Biochemist: What is the starting design, and how does it sit on the target?

The target, a peptidase M15C domain-containing protein: MTRVEFTRKLVQLAMEMIQAGERFFFDYLKRSDEEQFRLFKKGRKQLPDGTWVIEDKSKVVTYIDGIHKKGKHQRGLAVDIYFVNEDGTLCWDRAKYEYWHKRWEELGGRPMISWDLVHFEG

The starting design, a 78-residue minibinder: MLTKEEKKELKKARRRAKMKKLVLKAFKKILELLDAVEESGEDDESVNKIQAMFAQLSIAFFIGFDKDGDEDFELLFR

Modelled complex:
């Protein structure tokens, strides 16, 4: 799927969600290599030979360095969609995410990743 | 006759409907921009700008949809 096709499908999905009255926002639609590497460095230190090792696991946020391995978010082929309850808290209703992931698949998107509800990819 | 509370809820519903209509119209224009970029040859910078515009409109809709009456949401699209 090209980035244009992905974006078109995402806009179509967003229009359906708005028509349905959903409350939502997007995050991580496109991430630079530098931003991915900045996130990778969290919880790590660089050894004298130039390699990066985990120093504080509690601060680690990603295992993708953005240089040797690139995620779909860096390629502009993924987005995180967060649904929101009326009280402003994040909604974790699995059935709602499953419903919209099904619509996303019908538009040509990739299937839901069962442990990553918010992740929609092309 | 409508109560004071019923009049407030009707006004809120009308604002939400107007905002919904405007955002859907804006998203249709984004689809037209995507068609134009595709016809001229896909360019990462152009797609990045369109995605950023789309993300900002989605945030503006979310904020305006949940707010009660204090801001003119229509000004966010001008």
């Amino acid at each position: 799927m090209t980035r244009v096709e992905f974006t078109r499908k995402l806009v179509q999905l967003a229009m359906e969600m708005i028509q349905a009255g959903e409350r939502f926002f997007f995050d991580y639609l496109k991430r630079s290599d530098e931003e991915q590497f900045r996130l990778f460095k969290k919880g790590r230190k660089q050894l004298p030979d130039g390699t990066w090792v985990i120093e504080d696991k509690s601060k680690v946020v990603t295992y993708i360095d953005g240089i040797h391995k690139k995620g779909k978010h860096q390629r502009g082929l993924a987005v995180d969609i967060y649904f929101v309850n009326e009280d402003g808290t994040l909604c974790w209703d699995r059935a709602k995410y499953e419903y919209w992931h099904k619509r996303w698949e019908e538009l040509g998107g990739r299937p839901m990743i069962s442990w990553d509800l918010v992740h929609f990819e092309g | 006759m409508l109560t004071k509370e019923e009049k407030k809820e009707l006004k809120k519903a009308r604002r939400r409907a107007k905002m919904k209509k405007l955002v859907l119209k804006a998203f249709k224009k984004i689809l037209e921009l995507l068609d134009a970029v595709e016809e001229s040859g896909e360019d990462d910078e152009s797609v990045n700008k369109i995605q950023a515009m789309f993300a900002q409109l989605s945030i503006a809709f979310f904020i305006g949809f949940d707010k009660d009456g204090d801001e003119d949401f229509e000004l966010l699209f001008r």

Structural biologist: Two binder helices lie against the target's N-terminal helix and neighboring strands. The binder's first helix contributes Leu24, Phe27, Leu31 and Leu34, and its second adds Phe54, Phe61 and Phe62. Polar binder residues surround the target's Arg3 and Arg8. All structures and outcomes here come from computer prediction, with nothing measured. Each variant is compared with the template, the best design up to that point.

Biochemist: What happens with Val47Ser and Phe65Gln in the binder's second helix?

Structural biologist: Predicted affinity rises, and this variant becomes the template. Ser47 touches the target's Arg3, as valine does. Gln65 gives up phenylalanine's contact with target Arg23 and only grazes Glu22, while the binder's Val23 and Phe62 reach target Ile18 and Phe24, respectively. Polar side chains may suit these charged surroundings, but neither replacement can be credited alone.

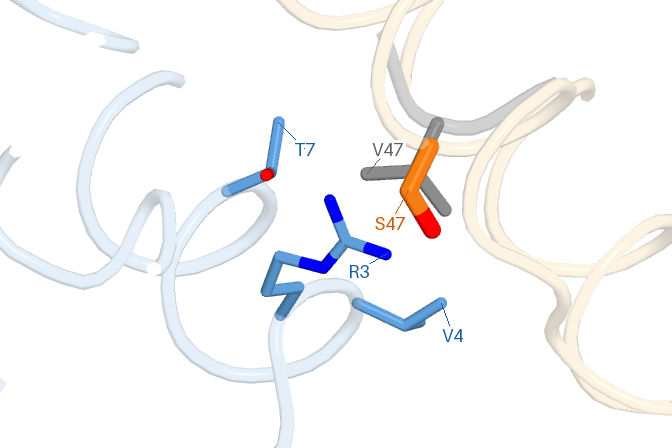
Val47Ser near target Arg3, Val4 and Thr7, with the old side chain gray, the new one orange and target residues blue. Here and below, any dashes link polar atoms that lie close in one sampled model; the text goes by what most predictions agree on, which may be fewer bonds.

Biochemist: What about Leu24Ala with Leu34Phe?

Structural biologist: The predicted loss is large, and no reliable binding mode emerges. In the template, Leu24 covers the target's Met15, Ile18 and Gln19, and Leu34 rests against its Val4, Thr7 and Arg8. Alanine may leave a gap at one end of that helix while phenylalanine crowds the other.

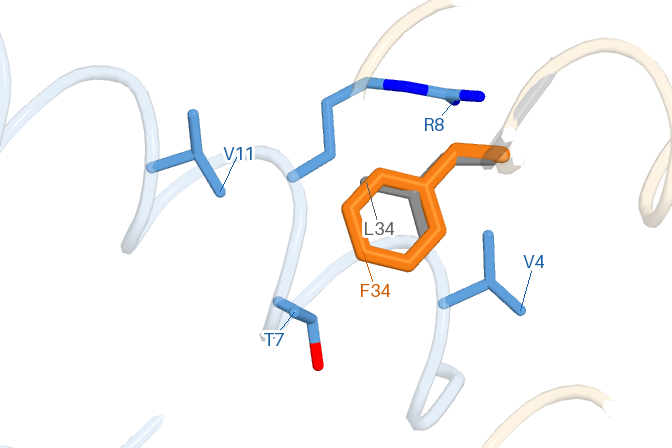
Leu34Phe beside target Val4, Thr7, Arg8 and Val11.

Biochemist: And Lys20His with Ser47Thr?

Structural biologist: This variant is predicted to bind more weakly. His20 still meets target Ile18, and Thr47 still meets Arg3. However, the binder's loop residue Glu42 loses its hydrogen bonds to the backbone of target Arg3 and Val4, and binder Val23 leaves Ile18. Those indirect changes may account for the loss.

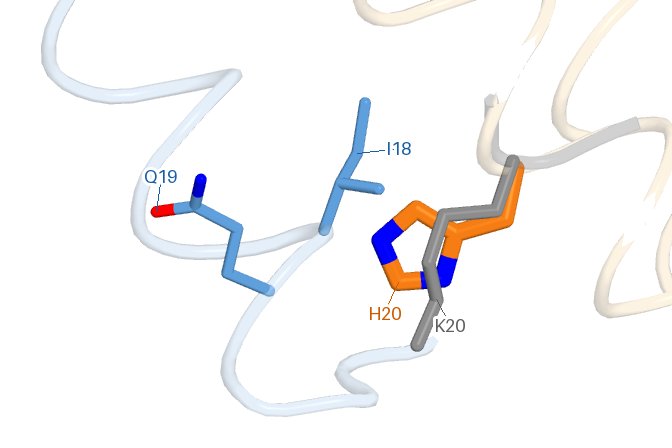
Lys20His near target Ile18 and Gln19.

Biochemist: How does Leu34Met with Phe61Pro fare?

Structural biologist: Predicted affinity falls sharply. Met34 keeps the target's Val4 and Thr7 but misses Arg8, and Pro61 hardly reaches target Ile18, which phenylalanine covers. Proline also lacks the backbone NH a helix needs, so distortion could explain why binder Asp66 loses its salt bridge to target Arg23.

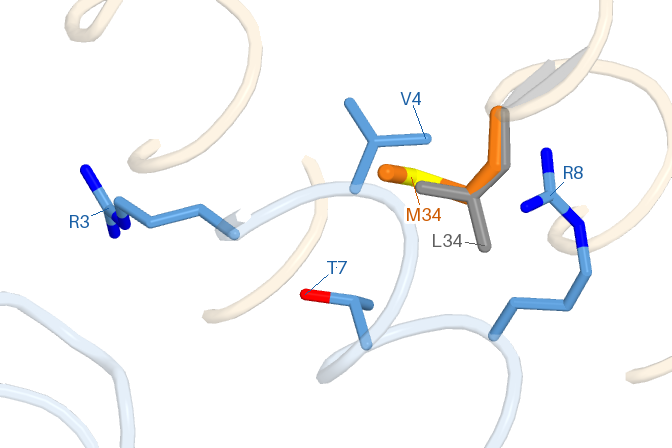
Leu34Met beside target Arg3, Val4, Thr7 and Arg8.

Biochemist: What do Leu24Phe and Phe54Tyr do?

Structural biologist: They bring a large predicted loss. The binder's Phe24 retains target Met15 and Gln19 but loses Ile18. Tyr54 has the same target neighbors as phenylalanine: Leu10, Val11, Ala14 and Phe26. Burying a hydroxyl among these nonpolar groups could be costly, though the contacts alone don't establish that.

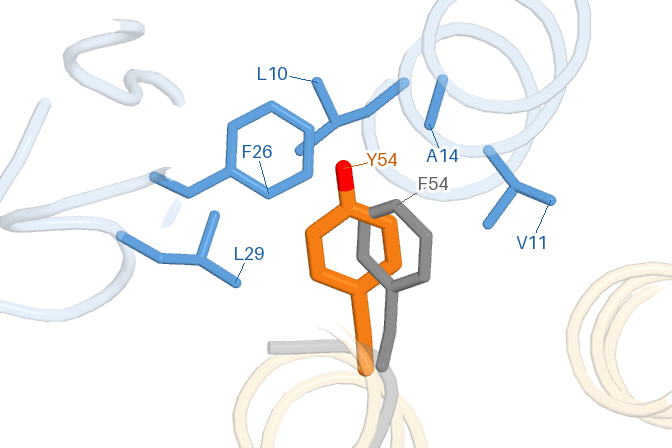
Phe54Tyr among target Leu10, Val11, Ala14, Phe26 and Leu29.

Biochemist: What about Leu24Ile and Lys28Arg?

Structural biologist: Predicted affinity is essentially unchanged, so the template stays. Ile24 holds the target's Ile18 and Gln19 but lets go of Met15, which Arg28 brushes more lightly than lysine does. Both replacements preserve the side chain's character, and close coverage of Met15 from these positions seems dispensable.

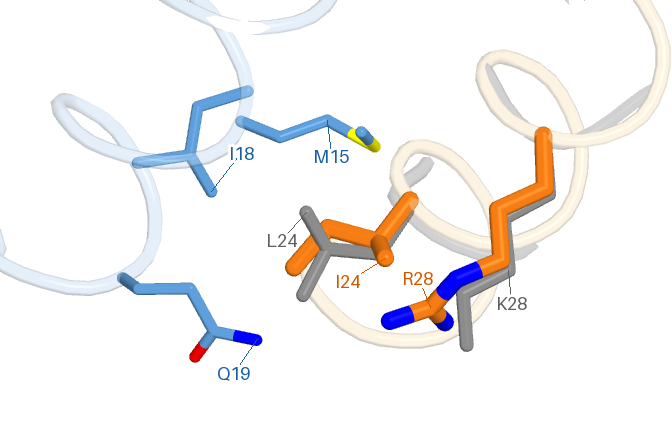
Leu24Ile and Lys28Arg near target Met15, Ile18 and Gln19.

Biochemist: And Ser58Val with Asp66Gln?

Structural biologist: The pair is predicted to bind more tightly and joins Ser47 and Gln65 in the template. Serine at 58 touches only the target's Phe26, whereas valine reaches both Phe24 and Phe26. Gln66 surrenders the salt bridge with target Arg23, leaving just a faint contact. A nonpolar group against two aromatic rings is a plausible source of the gain, although it isn't tested alone.

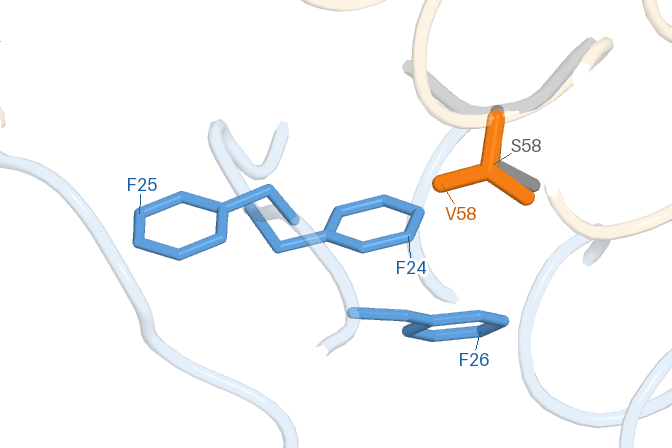
Ser58Val beside target Phe24, Phe25 and Phe26.

Biochemist: What comes of Ser47Trp and Phe61His?

Structural biologist: Predicted affinity falls. Trp47 extends beyond target Arg3 to Lys30 and Gly76, and hydrogen-bonds to Thr7 and the Arg3 backbone. His61 keeps target Ile18 and adds Phe24 and a hydrogen bond to the Glu22 backbone. Meanwhile, binder Asn48 loses its hydrogen bond to Arg3, and Val23 leaves Ile18. The new contacts may not repay those losses or the burial of a more polar ring at 61.

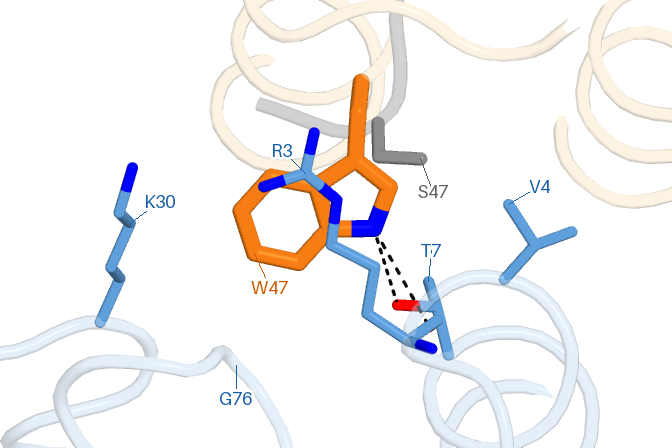
Ser47Trp near target Arg3, Val4, Thr7, Lys30 and Gly76.

Biochemist: How about Lys20Arg with Phe27Leu?

Structural biologist: The variant is predicted to bind about as well as the template, which is retained. Arg20 adds a hydrogen bond to the backbone of target Ile18. Leu27 keeps the target's Val11 and Met15 but falls short of Ala14 and Ile18. Either both changes matter little, or one offsets the other.

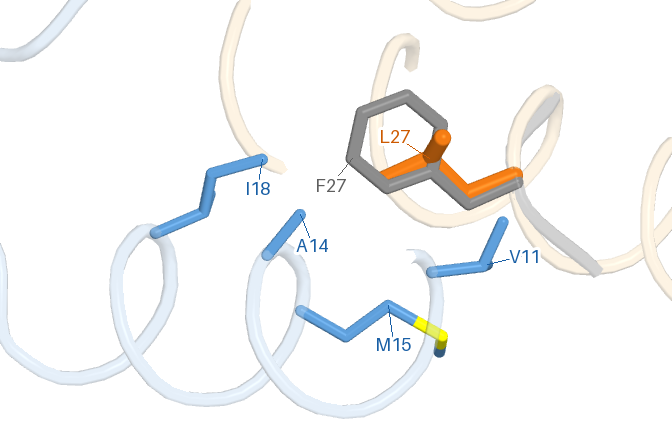
Phe27Leu facing target Val11, Ala14, Met15 and Ile18.

Biochemist: What is the result of Leu34Ala and Phe54Gln?

Structural biologist: A steep predicted loss, with no dependable placement of the binder. Alanine removes most of the side chain that lies against target Val4, Thr7 and Arg8, and glutamine puts an amide where a ring meets Leu10, Val11, Ala14 and Phe26. Both helices probably lose a hydrophobic anchor.

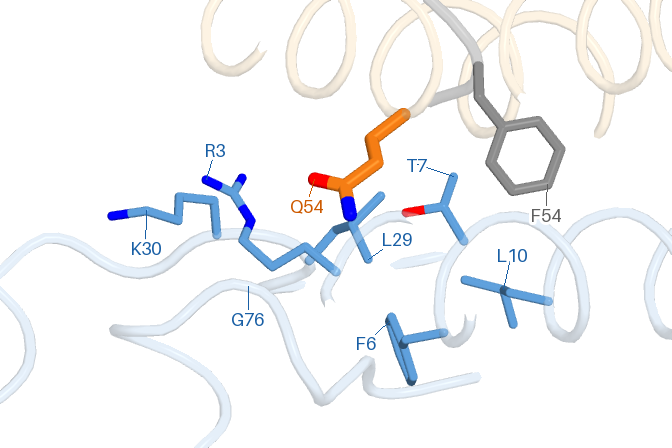
Phe54Gln, with the variant overlaid on the template's pose, near target Phe6, Thr7, Leu10 and Leu29.

Biochemist: And Phe27Tyr with Ser47Glu?

Structural biologist: It is predicted to bind far more weakly, and its position on the target is uncertain. Tyrosine brings a hydroxyl to the nonpolar patch of target Val11, Ala14, Met15 and Ile18, which may be unfavorable. Glutamate might pair with target Arg3, but it also adds charge near the binder's own Asp44.

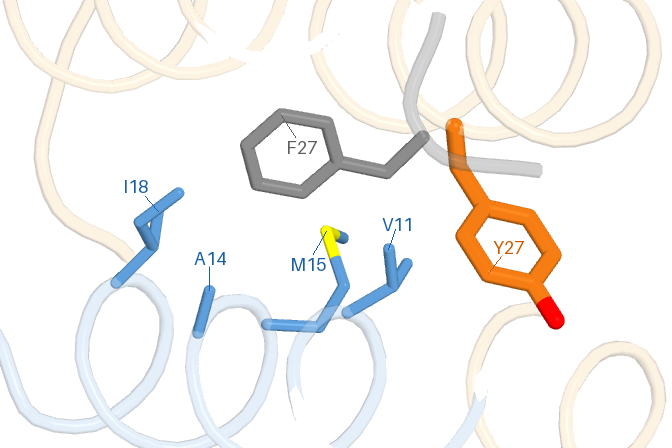
Phe27Tyr facing target Val11, Ala14, Met15 and Ile18.

Biochemist: What about Leu31Phe with Leu34Ala?

Structural biologist: Predicted affinity drops a long way, and no trustworthy complex results. The template's Leu31 sits against target Arg8 and Val11, one helical turn from Leu34. A larger side chain at 31 apparently can't make up for a smaller one at 34, and may itself fit poorly.

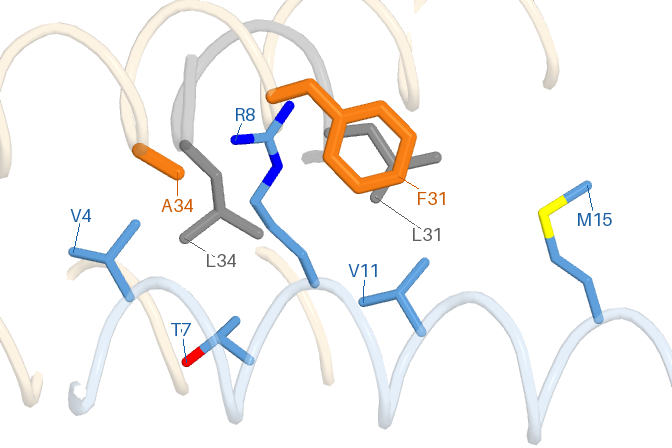
Leu31Phe and Leu34Ala along target Val4, Thr7, Arg8, Val11 and Met15.

Biochemist: How do Ile30Thr and Leu34Met do?

Structural biologist: The predicted loss is large. Thr30 makes firmer contact with target Val11 than isoleucine does, while Met34 again misses Arg8. Two poor variants share Met34, which suggests that leucine's branched shape matters, but threonine's polarity and low helix propensity could also contribute.

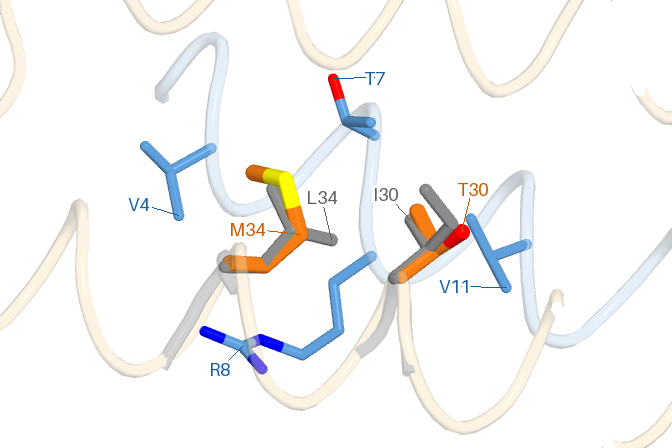
Leu34Met and Ile30Thr near target Val4, Thr7, Arg8 and Val11.

Biochemist: What happens with Glu42Met and Ile59Leu?

Structural biologist: Predicted affinity falls heavily, leaving no credible docked arrangement. In the template, Glu42 hydrogen-bonds to the backbone of target Arg3 and Val4, at the start of a helix, where a carboxylate is well suited. Methionine can't reproduce that cap. Ile59 has no consistent target contact, so Glu42Met is the likelier cause.

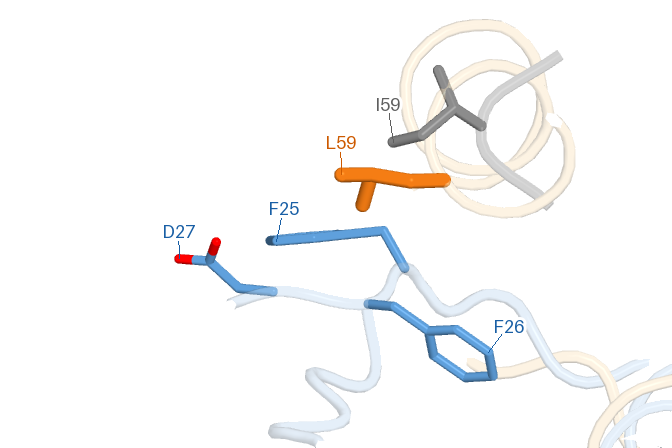
Ile59Leu, with the variant overlaid on the template's pose, near target Phe25, Phe26 and Asp27.

Biochemist: And Leu24Ala with Phe54Ile?

Structural biologist: This one is predicted to bind more weakly. Ala24 makes no lasting contact with the target, and Ile54 keeps target Val11 and Phe26 but loses Leu10 and Ala14. Both probably leave hydrophobic surface uncovered. The loss is milder than with Leu24Ala and Leu34Phe, which casts suspicion on Phe34 there, though the templates differ.

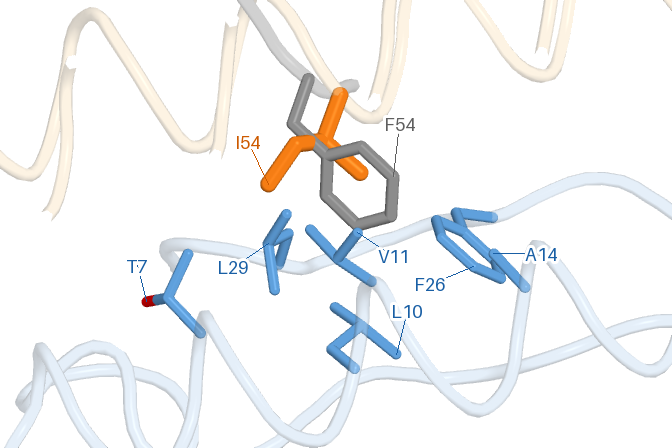
Phe54Ile among target Thr7, Leu10, Val11, Ala14, Phe26 and Leu29.

Biochemist: What about Phe27Tyr and Gln51Gly?

Structural biologist: There is a major predicted loss, and the binder has no well-defined position. The template's Gln51 hydrogen-bonds to target Arg3, Thr7 and the Gly76 backbone, and touches Leu29. Glycine removes that network and tends to destabilize helices. Tyr27 is under suspicion again, but the two effects can't be separated.

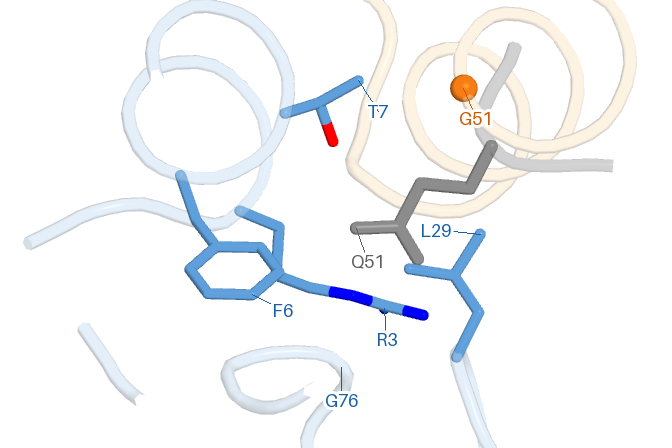
Gln51Gly near target Arg3, Phe6, Thr7, Leu29 and Gly76.

Biochemist: How does Leu34Gln with Glu38Met fare?

Structural biologist: It is predicted to bind much more weakly. Gln34 touches the same target residues as leucine, Val4, Thr7 and Arg8, but with a polar amide. Met38 keeps Val4 and escapes glutamate's repulsion with target Glu5, yet forfeits the Arg8 salt bridge. The neighbors change little, so the chemistry presumably suits them less well.

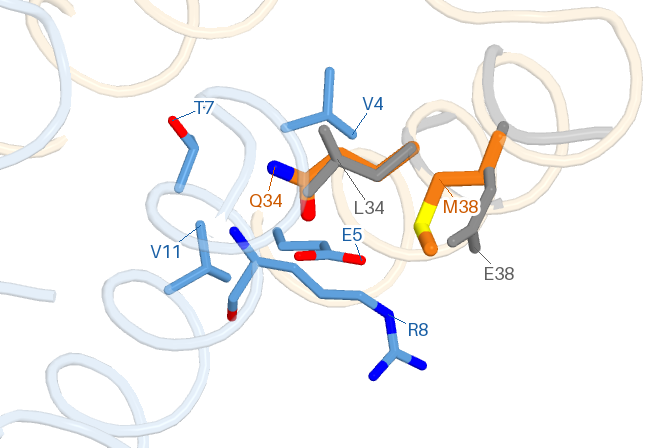
Leu34Gln and Glu38Met, with the template overlaid on the variant's pose, near target Val4, Glu5, Thr7, Arg8 and Val11.

Biochemist: Which design is best overall?

Structural biologist: The template carrying Val47Ser, Ser58Val, Phe65Gln and Asp66Gln. It is predicted to bind more tightly than the starting design, with a confidently modelled interface.

Its sequence: MLTKEEKKELKKARRRAKMKKLVLKAFKKILELLDAVEESGEDDESSNKIQAMFAQLVIAFFIGQQKDGDEDFELLFR

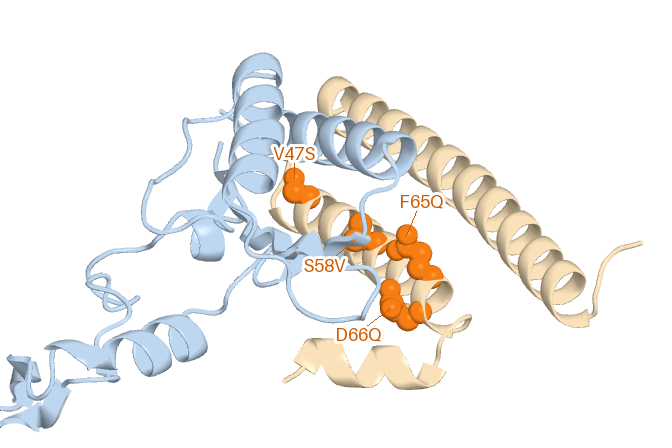
The whole final complex, with the target pale blue, the binder pale orange and side chains that differ from the start as orange spheres.

Biochemist: So what does this target want from a binder?

Structural biologist: The predictions favor a closely fitted hydrophobic core, though paired replacements make each assignment tentative. On the binder, that means leucine at 31 and 34, leucine or isoleucine at 24, phenylalanine or leucine at 27, and phenylalanine at 54 and 61, together covering the target's helix from Val4 to Gln19. Valine at binder position 58 suits the target's Phe24 and Phe26.

Around that core, they favor the binder's Glu42 capping the target helix, Asn48 and Gln51 hydrogen-bonding to target Arg3, a small serine at 47, and Asp35 and Glu38 pairing with target Arg8. Neutral glutamines serve at binder positions 65 and 66, where a salt bridge to target Arg23 appears unnecessary.

They argue against replacing the binder's Leu34, since every variant that does so has a large predicted loss. They also disfavor hydroxyls or amides in the core, alanine at anchoring positions, and proline or glycine within the second helix. Extra contacts alone don't ensure a predicted gain.